Student: The target is an ASCH domain-containing protein from Penicillium, and the site mixes lysine and arginine with tyrosines, small hydroxyl groups and exposed backbone. How does a binder compete with water for such a polar surface? The starting point is an 80-residue minibinder.

Target: MLLPTKSSSDIFMSIKPEHMRNIASGAKNHEYRGYLLPPSVRRIWFYTTSPVKRLEYVARISAGKPPGNVPNDDGIGNADFNAGKKKSKYGYEIISLWMLKESISLERAISTNILKGAPQKYCWVPVSLIRSRPLDEQHRVISNISEDHPGERKKETR

Starting binder: MEIKLNKKQFEELADDFADEDDIESTLDENGKLKFGFKSPNKYLVKSIGDDYYIILSEKPKDLSDLYDRIIKKAEELAKQ

Co-folded model of the target and the binder:
Amino acid sequence: MLLPTKSSSDIFMSIKPEHMRNIASGAKNHEYRGYLLPPSVRRIWFYTTSPVKRLEYVARISAGKPPGNVPNDDGIGNADFNAGKKKSKYGYEIISLWMLKESISLERAISTNILKGAPQKYCWVPVSLIRSRPLDEQHRVISNISEDHPGERKKETR
Amino acid sequence: MEIKLNKKQFEELADDFADEDDIESTLDENGKLKFGFKSPNKYLVKSIGDDYYIILSEKPKDLSDLYDRIIKKAEELAKQ
């Protein structure tokens, strides 16, 4: 009898540094992709690509939203997505975001068999990694960003 | 023209484009990294020893911006 070592709730996904910075600041509140994630997916462990090359953030996400179902606020990409100007078919809301207290370099992730390289599309996160990084022990990014305006933080950029 | 990258340079190219929906990277039966467009596959990367060659073809109409970014990055990497 074999026991699974991968989760069905958490995926790795690659993202460019600029987009990750925009998510972390709250300026970007949706991630746009051309594929529908399995409905069991709850969280993305973002691998930030070159030159960063690290696992730094974990996001809790919504189900995929088609064009028209994303708020027409000032979030980066939202208006373009709803207008059909993006090739992406689905938007995933970033509901919560954590910054790992101890980020993981690509080199380290490969040497410990967490990743074989930058994730293509997505791949499943090992249960052992999830258990070693309980989210309630990581830095909650949203509360740090909204500290001056608690409960009234505005997700807005142009 | 062909752009020659060593293994490290090619891995950096693949990393830089790992988030792109229209790009596919896979390992072939010999453990060599393949890189190209998903549908249709317009690019083929050939390997000779530890080197990778981006085989240029007709620029795809609907992916021309992505194509240009790939070629630009590959040329930058090849100069290192």

Tutor: It has to offer those groups partners that make up for the water they lose. All structures and outcomes here are computed predictions, not laboratory measurements.

Student: The first trial changes binder Asp15 to Arg. From the first helix, this aspartate hydrogen-bonds to target Tyr47 and the Ser50 backbone, and rests against Thr49 and Lys53. Is the substitution likely to hurt the interaction?

Tutor: Yes, it is predicted to hurt badly, and the binder can no longer be placed reliably. A long, positive side chain probably suits neither the hydrogen-bond donors nor nearby target Lys53. The starting design remains the running best.

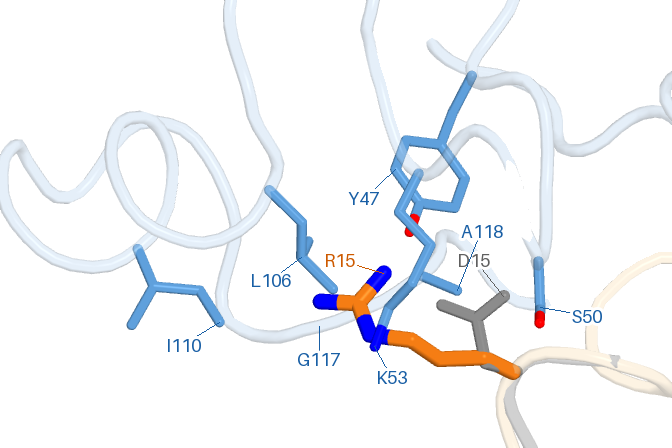
Asp15 to Arg, overlaid on the earlier pose, with the old side chain gray, the new one orange, and target residues including Tyr47, Ser50 and Lys53 blue. Throughout, dashed lines are the polar contacts of just the one model drawn; the text follows the consensus of the predictions, so the two can differ.

Student: Binder Asp19, in a loop, lies against target Ser14, Ile15 and Lys16, forming a salt bridge with the lysine. Does the Asp19 to Ile variant bind less or more avidly?

Tutor: Far less avidly, by prediction, with no trustworthy bound arrangement. Isoleucine cannot pair with the lysine, and its greasy branch presumably fits this polar spot poorly. Asp19 stays.

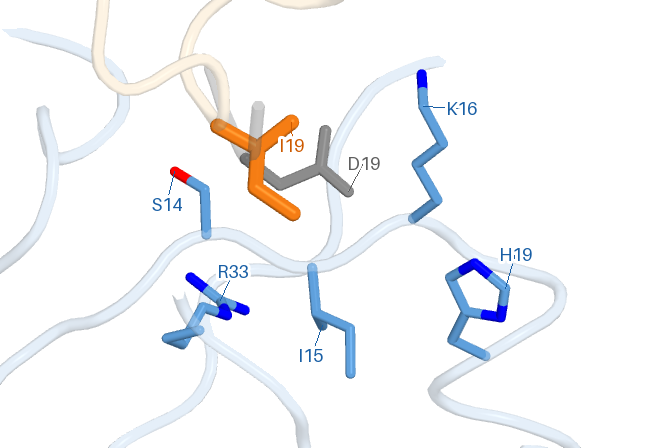
Asp19 to Ile, beside target Ser14, Ile15 and Lys16.

Student: Binder Asp16, in the first helix, has a backbone hydrogen bond with target Lys16. After Asp16 to Asn, does the binder attach better?

Tutor: Yes, it is predicted to attach better, and this becomes the running best. The same hydrogen bond persists, so the contacts don't explain the gain. Perhaps shedding a charge eases repulsion in this very acidic stretch of the binder.

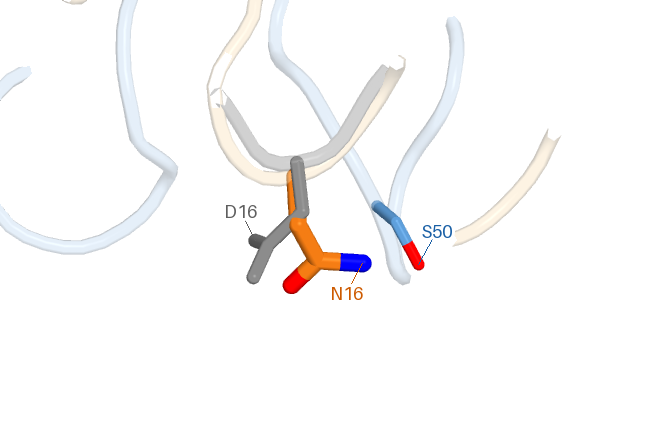
Asp16 to Asn, with target Ser50.

Student: That asparagine still offers only the backbone hydrogen bond with target Lys16. Is Asn16 to Tyr predicted to strengthen or weaken binding?

Tutor: Predicted to strengthen it, so Tyr16 is carried forward. The tyrosine nestles against target Lys16, Pro17, Glu18 and Ser50, hydrogen-bonds to Glu18, and has a backbone hydrogen bond with Thr49. Binder Glu12, Asp15 and Phe17 also gain contact, although binder Ile23 and Ser25 lose backbone hydrogen bonds with target Gln120. The ring likely helps by covering surface while keeping a polar tip.

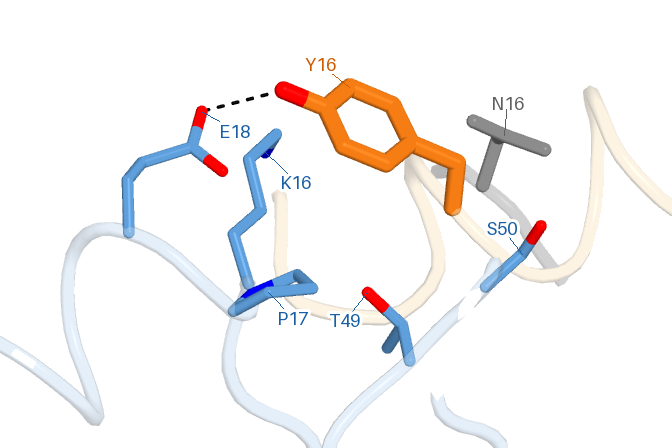
Asn16 to Tyr, among target Lys16, Pro17, Glu18, Thr49 and Ser50.

Student: Is the binder improved by Tyr16 to Glu, which replaces the ring lying across target Lys16, Pro17 and Glu18 with an acid?

Tutor: It appears not; predicted binding worsens, and Tyr16 stays. Glutamate only grazes target Lys16, Thr49 and Ser50. Binder Phe17 also parts from target Lys16, and binder Asp22 loses its salt bridge with target Lys87. The missing ring is a plausible cause, perhaps along with repulsion from target Glu18.

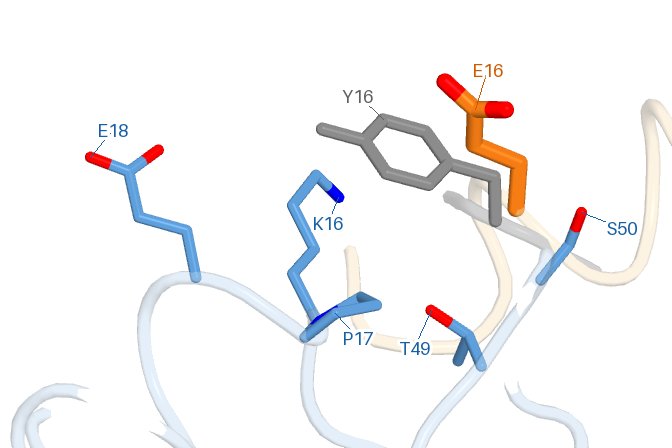
Tyr16 to Glu, with target Lys16, Pro17, Glu18, Thr49 and Ser50.

Student: Next along the helix, binder Phe17 leans on target Lys16. Does Phe17 to Leu leave the target bound more firmly than the running best does?

Tutor: No, much less firmly in the prediction, so Phe17 is kept. Leucine makes no lasting target contact, and binder Glu12 and Asp15 no longer sit snugly against target Lys53. That suggests the phenyl ring both covers the hydrocarbon stem of target Lys16 and helps seat the helix.

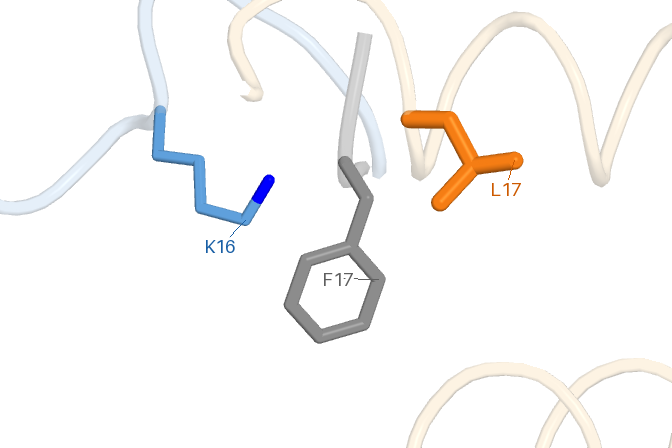
Phe17 to Leu, beside target Lys16.

Student: Binder Leu63, in a loop, just brushes target Lys87. After Leu63 to Phe, does the binder attach better?

Tutor: No, it is expected to attach about as before, so Leu63 remains. The ring only skims the lysine too. Binder Asp62 gains a backbone hydrogen bond with target Lys87, while binder Asp22 loses its salt bridge and Tyr16 its hydrogen bond to target Glu18. The position seems too peripheral for added bulk to pay.

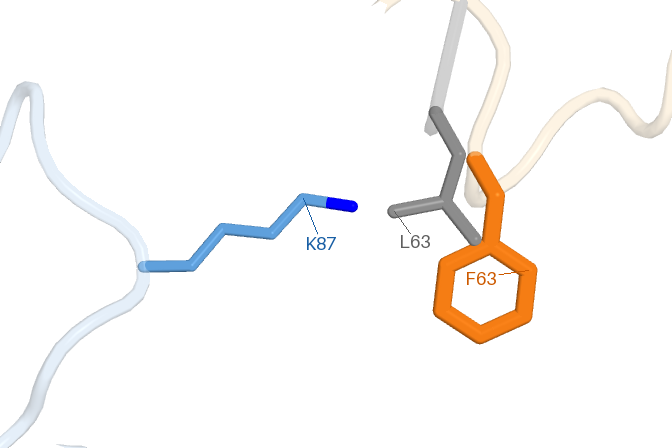
Leu63 to Phe, near target Lys87.

Student: Binder Tyr16 covers target Pro17 and its neighbors and hydrogen-bonds to Glu18. Is Tyr16 to Trp likely to hurt?

Tutor: Yes, it likely hurts predicted binding, and the tyrosine is retained. Tryptophan touches target Ser50 and has a backbone hydrogen bond with Lys16, but gives up Pro17 and Glu18. Binder Glu12, Asp15 and Phe17 lose contact too. Being aromatic is apparently not enough; tyrosine's shape and hydroxyl may both matter.

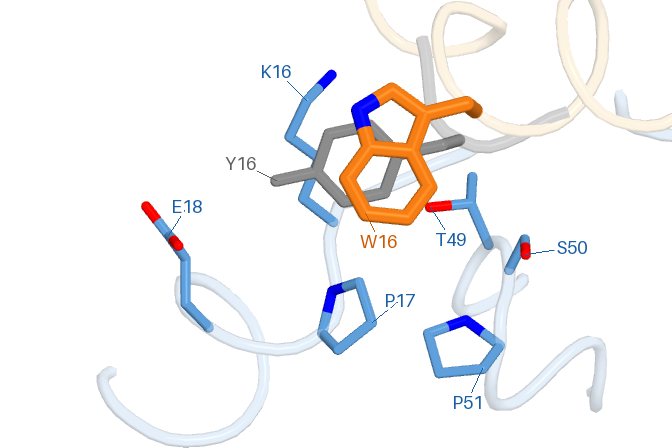
Tyr16 to Trp, among target Lys16, Pro17, Glu18 and Ser50.

Student: Binder Glu12, in the first helix, hydrogen-bonds to target Ser50 and lies along Lys53 in a salt bridge. Does the Glu12 to Asn variant bind less or more avidly?

Tutor: About equally avidly, as modelled, and Glu12 stays. Asparagine replaces those contacts with a hydrogen bond to target Lys53, so a neutral polar partner may be sufficient here.

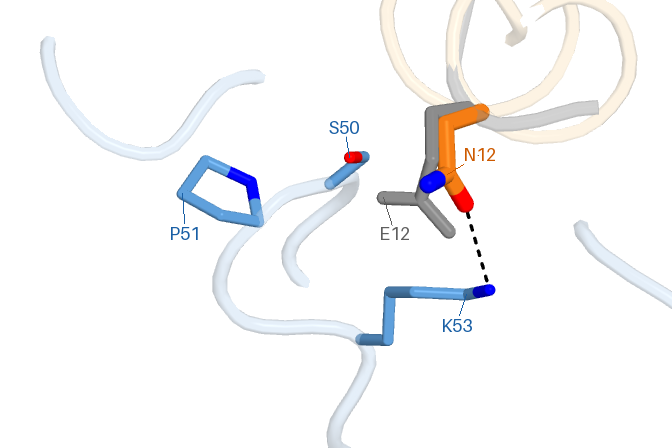
Glu12 to Asn, with target Ser50, Pro51 and Lys53.

Student: In the binder's acidic loop, Asp21 sits against target Arg33 and Tyr35 and hydrogen-bonds to the Gly34 backbone. Does the binder attach better after Asp21 to Trp?

Tutor: No, it is predicted to attach far less well, and the substitution is dropped. Tryptophan loses those contacts and merely grazes target Gln120, while binder Glu12, Tyr16 and Asp22 also lose interactions. The bulky ring probably cannot fit where a small carboxylate meets the target backbone.

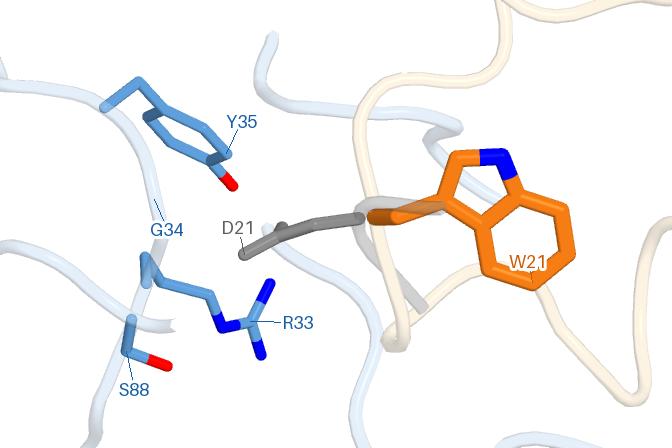
Asp21 to Trp, with target Arg33, Gly34 and Tyr35.

Student: Binder Asp15 still hydrogen-bonds to target Tyr47 and the Ser50 backbone, next to Lys53. Is Asp15 to Asn predicted to strengthen or weaken binding?

Tutor: Predicted to weaken it greatly, leaving no dependable placement on the target, so Asp15 stays. Asparagine is nearly the same size, but it removes the charge and swaps an accepting oxygen for a donor group. This points to a need for the carboxylate itself.

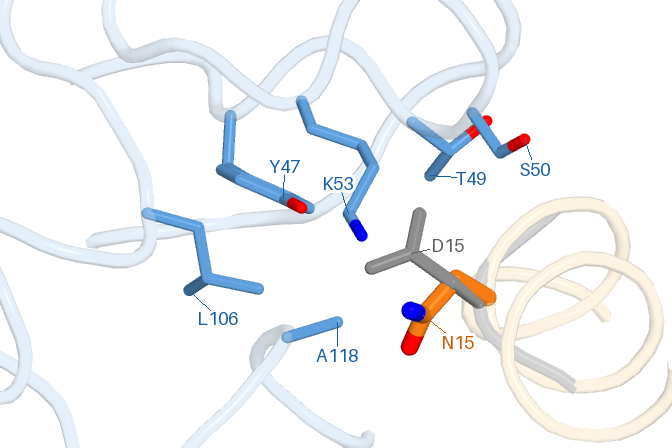
Asp15 to Asn, overlaid on the earlier pose, with target Tyr47, Thr49, Ser50 and Lys53.

Student: Binder Glu20 forms a salt bridge from the loop to target Lys16. Is the binder improved by Glu20 to Ala?

Tutor: It appears not; computed binding worsens, so Glu20 is kept. Alanine has no persistent target contact, and binder Tyr16 slips off target Pro17. Binder Arg69 no longer sits close to the like-charged target Lys16, but any relief seems too small to repay the lost salt bridge.

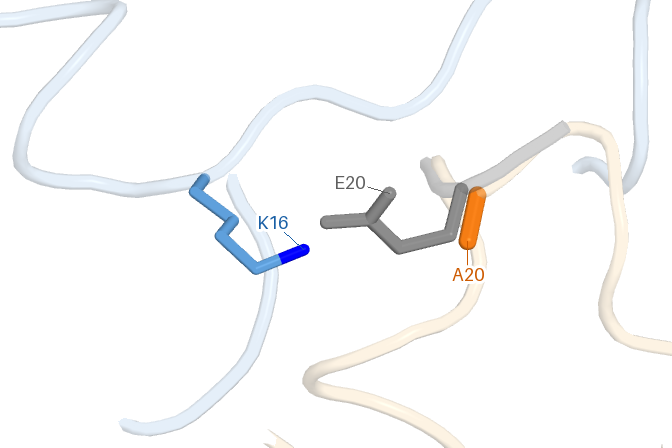
Glu20 to Ala, beside target Lys16.

Student: Binder Asp21 meets target Arg33, Tyr35 and the Gly34 backbone. Does Asp21 to Glu leave the target bound more firmly?

Tutor: No, about as firmly in the prediction, and the running best is unchanged. Glutamate reproduces the same contacts. Unlike tryptophan, it keeps the carboxylate, which likely explains why its extra length is tolerated.

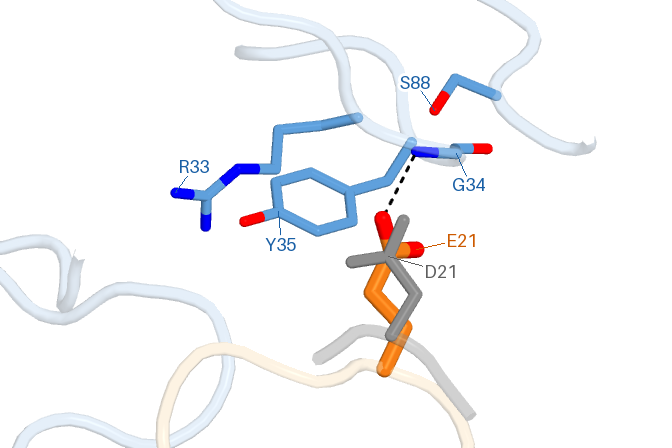
Asp21 to Glu, with target Arg33, Gly34 and Tyr35.

Student: Binder Arg69, in the second helix, puts a positive charge near target Lys16. Is Arg69 to Lys likely to hurt?

Tutor: No, the predicted interaction stays about the same, and Arg69 remains. The new lysine has no stable contact with the target, and binder Leu63 settles against target Lys87. The closeness of the like charges was probably costing little.

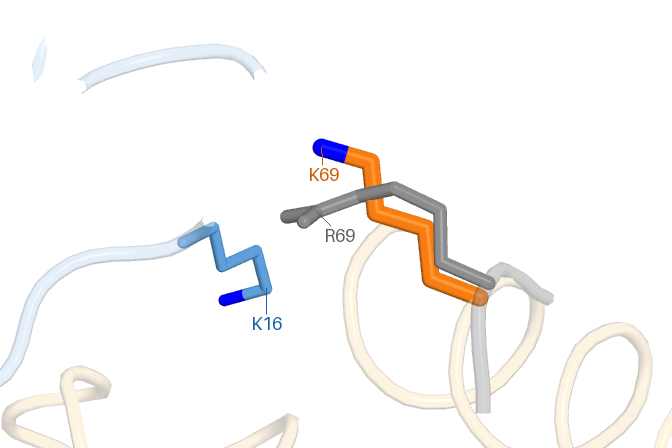
Arg69 to Lys, with target Lys16.

Student: Besides its hydrogen bonds, binder Asp15 fits closely against target Tyr47, Thr49, Ser50 and Lys53. Does the Asp15 to Ile variant bind less or more avidly than the running best?

Tutor: Far less avidly, by prediction, and no convincing complex emerges, so Asp15 is retained. Hydrophobic bulk presumably leaves the target's donors without a partner. Like arginine and asparagine, isoleucine lacks the negative charge this spot appears to need.

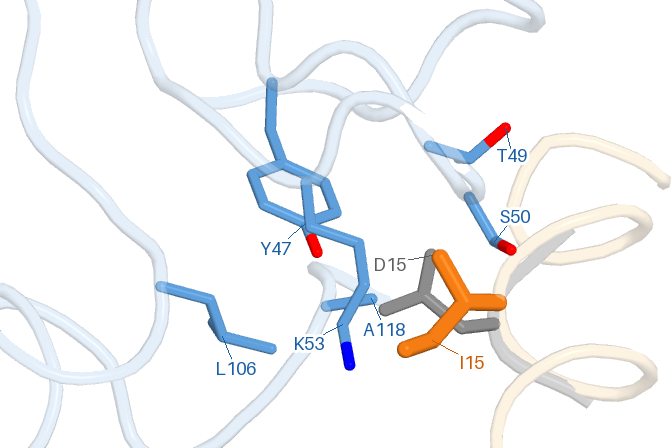
Asp15 to Ile, overlaid on the earlier pose, with target Tyr47, Thr49, Ser50 and Lys53.

Student: Binder Asp22, in the acidic loop, has a salt bridge with target Lys87. After Asp22 to Gln, does the binder attach better?

Tutor: No, about as before in the prediction, so Asp22 stays. Glutamine holds no regular target contact, and binder Tyr16 loses touch with target Pro17, while binder Asp62 gains a backbone hydrogen bond with target Lys87. Either the salt bridge contributes little, or the new bond may offset its loss.

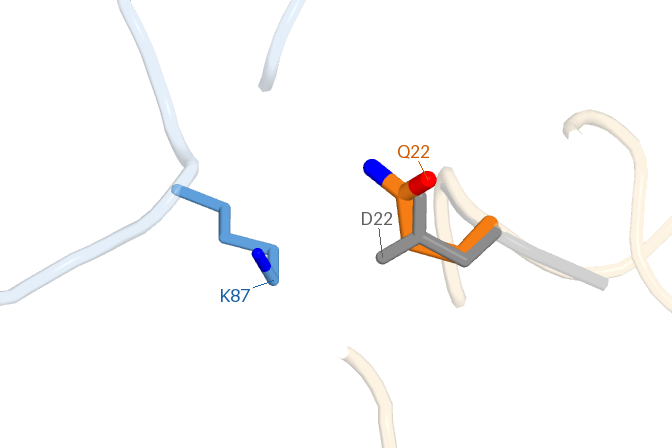
Asp22 to Gln, near target Lys87.

Student: Which design comes out best overall?

Tutor: The one that differs from the start only by Asp16 to Tyr, reached by way of asparagine. It is predicted to bind better than the starting design, and its interface is modelled with confidence.

Final binder: MEIKLNKKQFEELADYFADEDDIESTLDENGKLKFGFKSPNKYLVKSIGDDYYIILSEKPKDLSDLYDRIIKKAEELAKQ

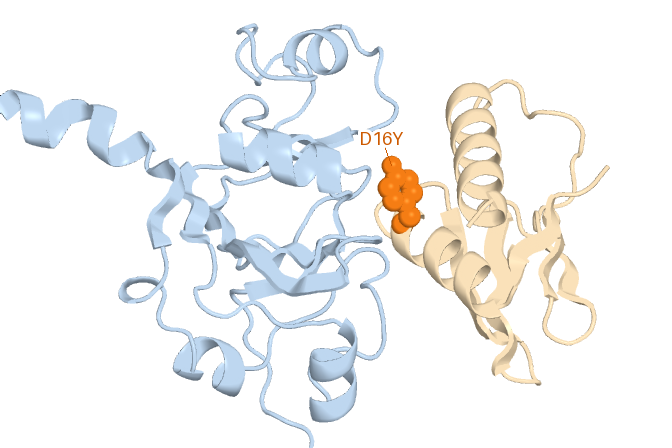
The whole final complex, with the target pale blue, the binder pale orange, and the side chain from Asp16 to Tyr as orange spheres.

Student: So what does this target want from a binder?

Tutor: The predictions favor well-placed carboxylates alongside fitted aromatic rings. In the binder's first helix, that means Asp15 facing target Tyr47, Ser50 and Lys53, Tyr16 across target Pro17 and Glu18, and Phe17 against target Lys16. In the following loop, they favor Asp19 and Glu20 paired with target Lys16, and either Asp or Glu at binder position 21 to meet the target's Gly34 backbone.

Not every salt bridge seems equally valuable: binder positions 12 and 22 accept the neutral amides tried, just as 63 and 69 tolerate conservative substitutions. The predictions argue against removing the acid at binder position 15, 19 or 20, putting a bulky ring at 21, trading Phe17 for leucine, or replacing Tyr16 with an acid or the larger tryptophan.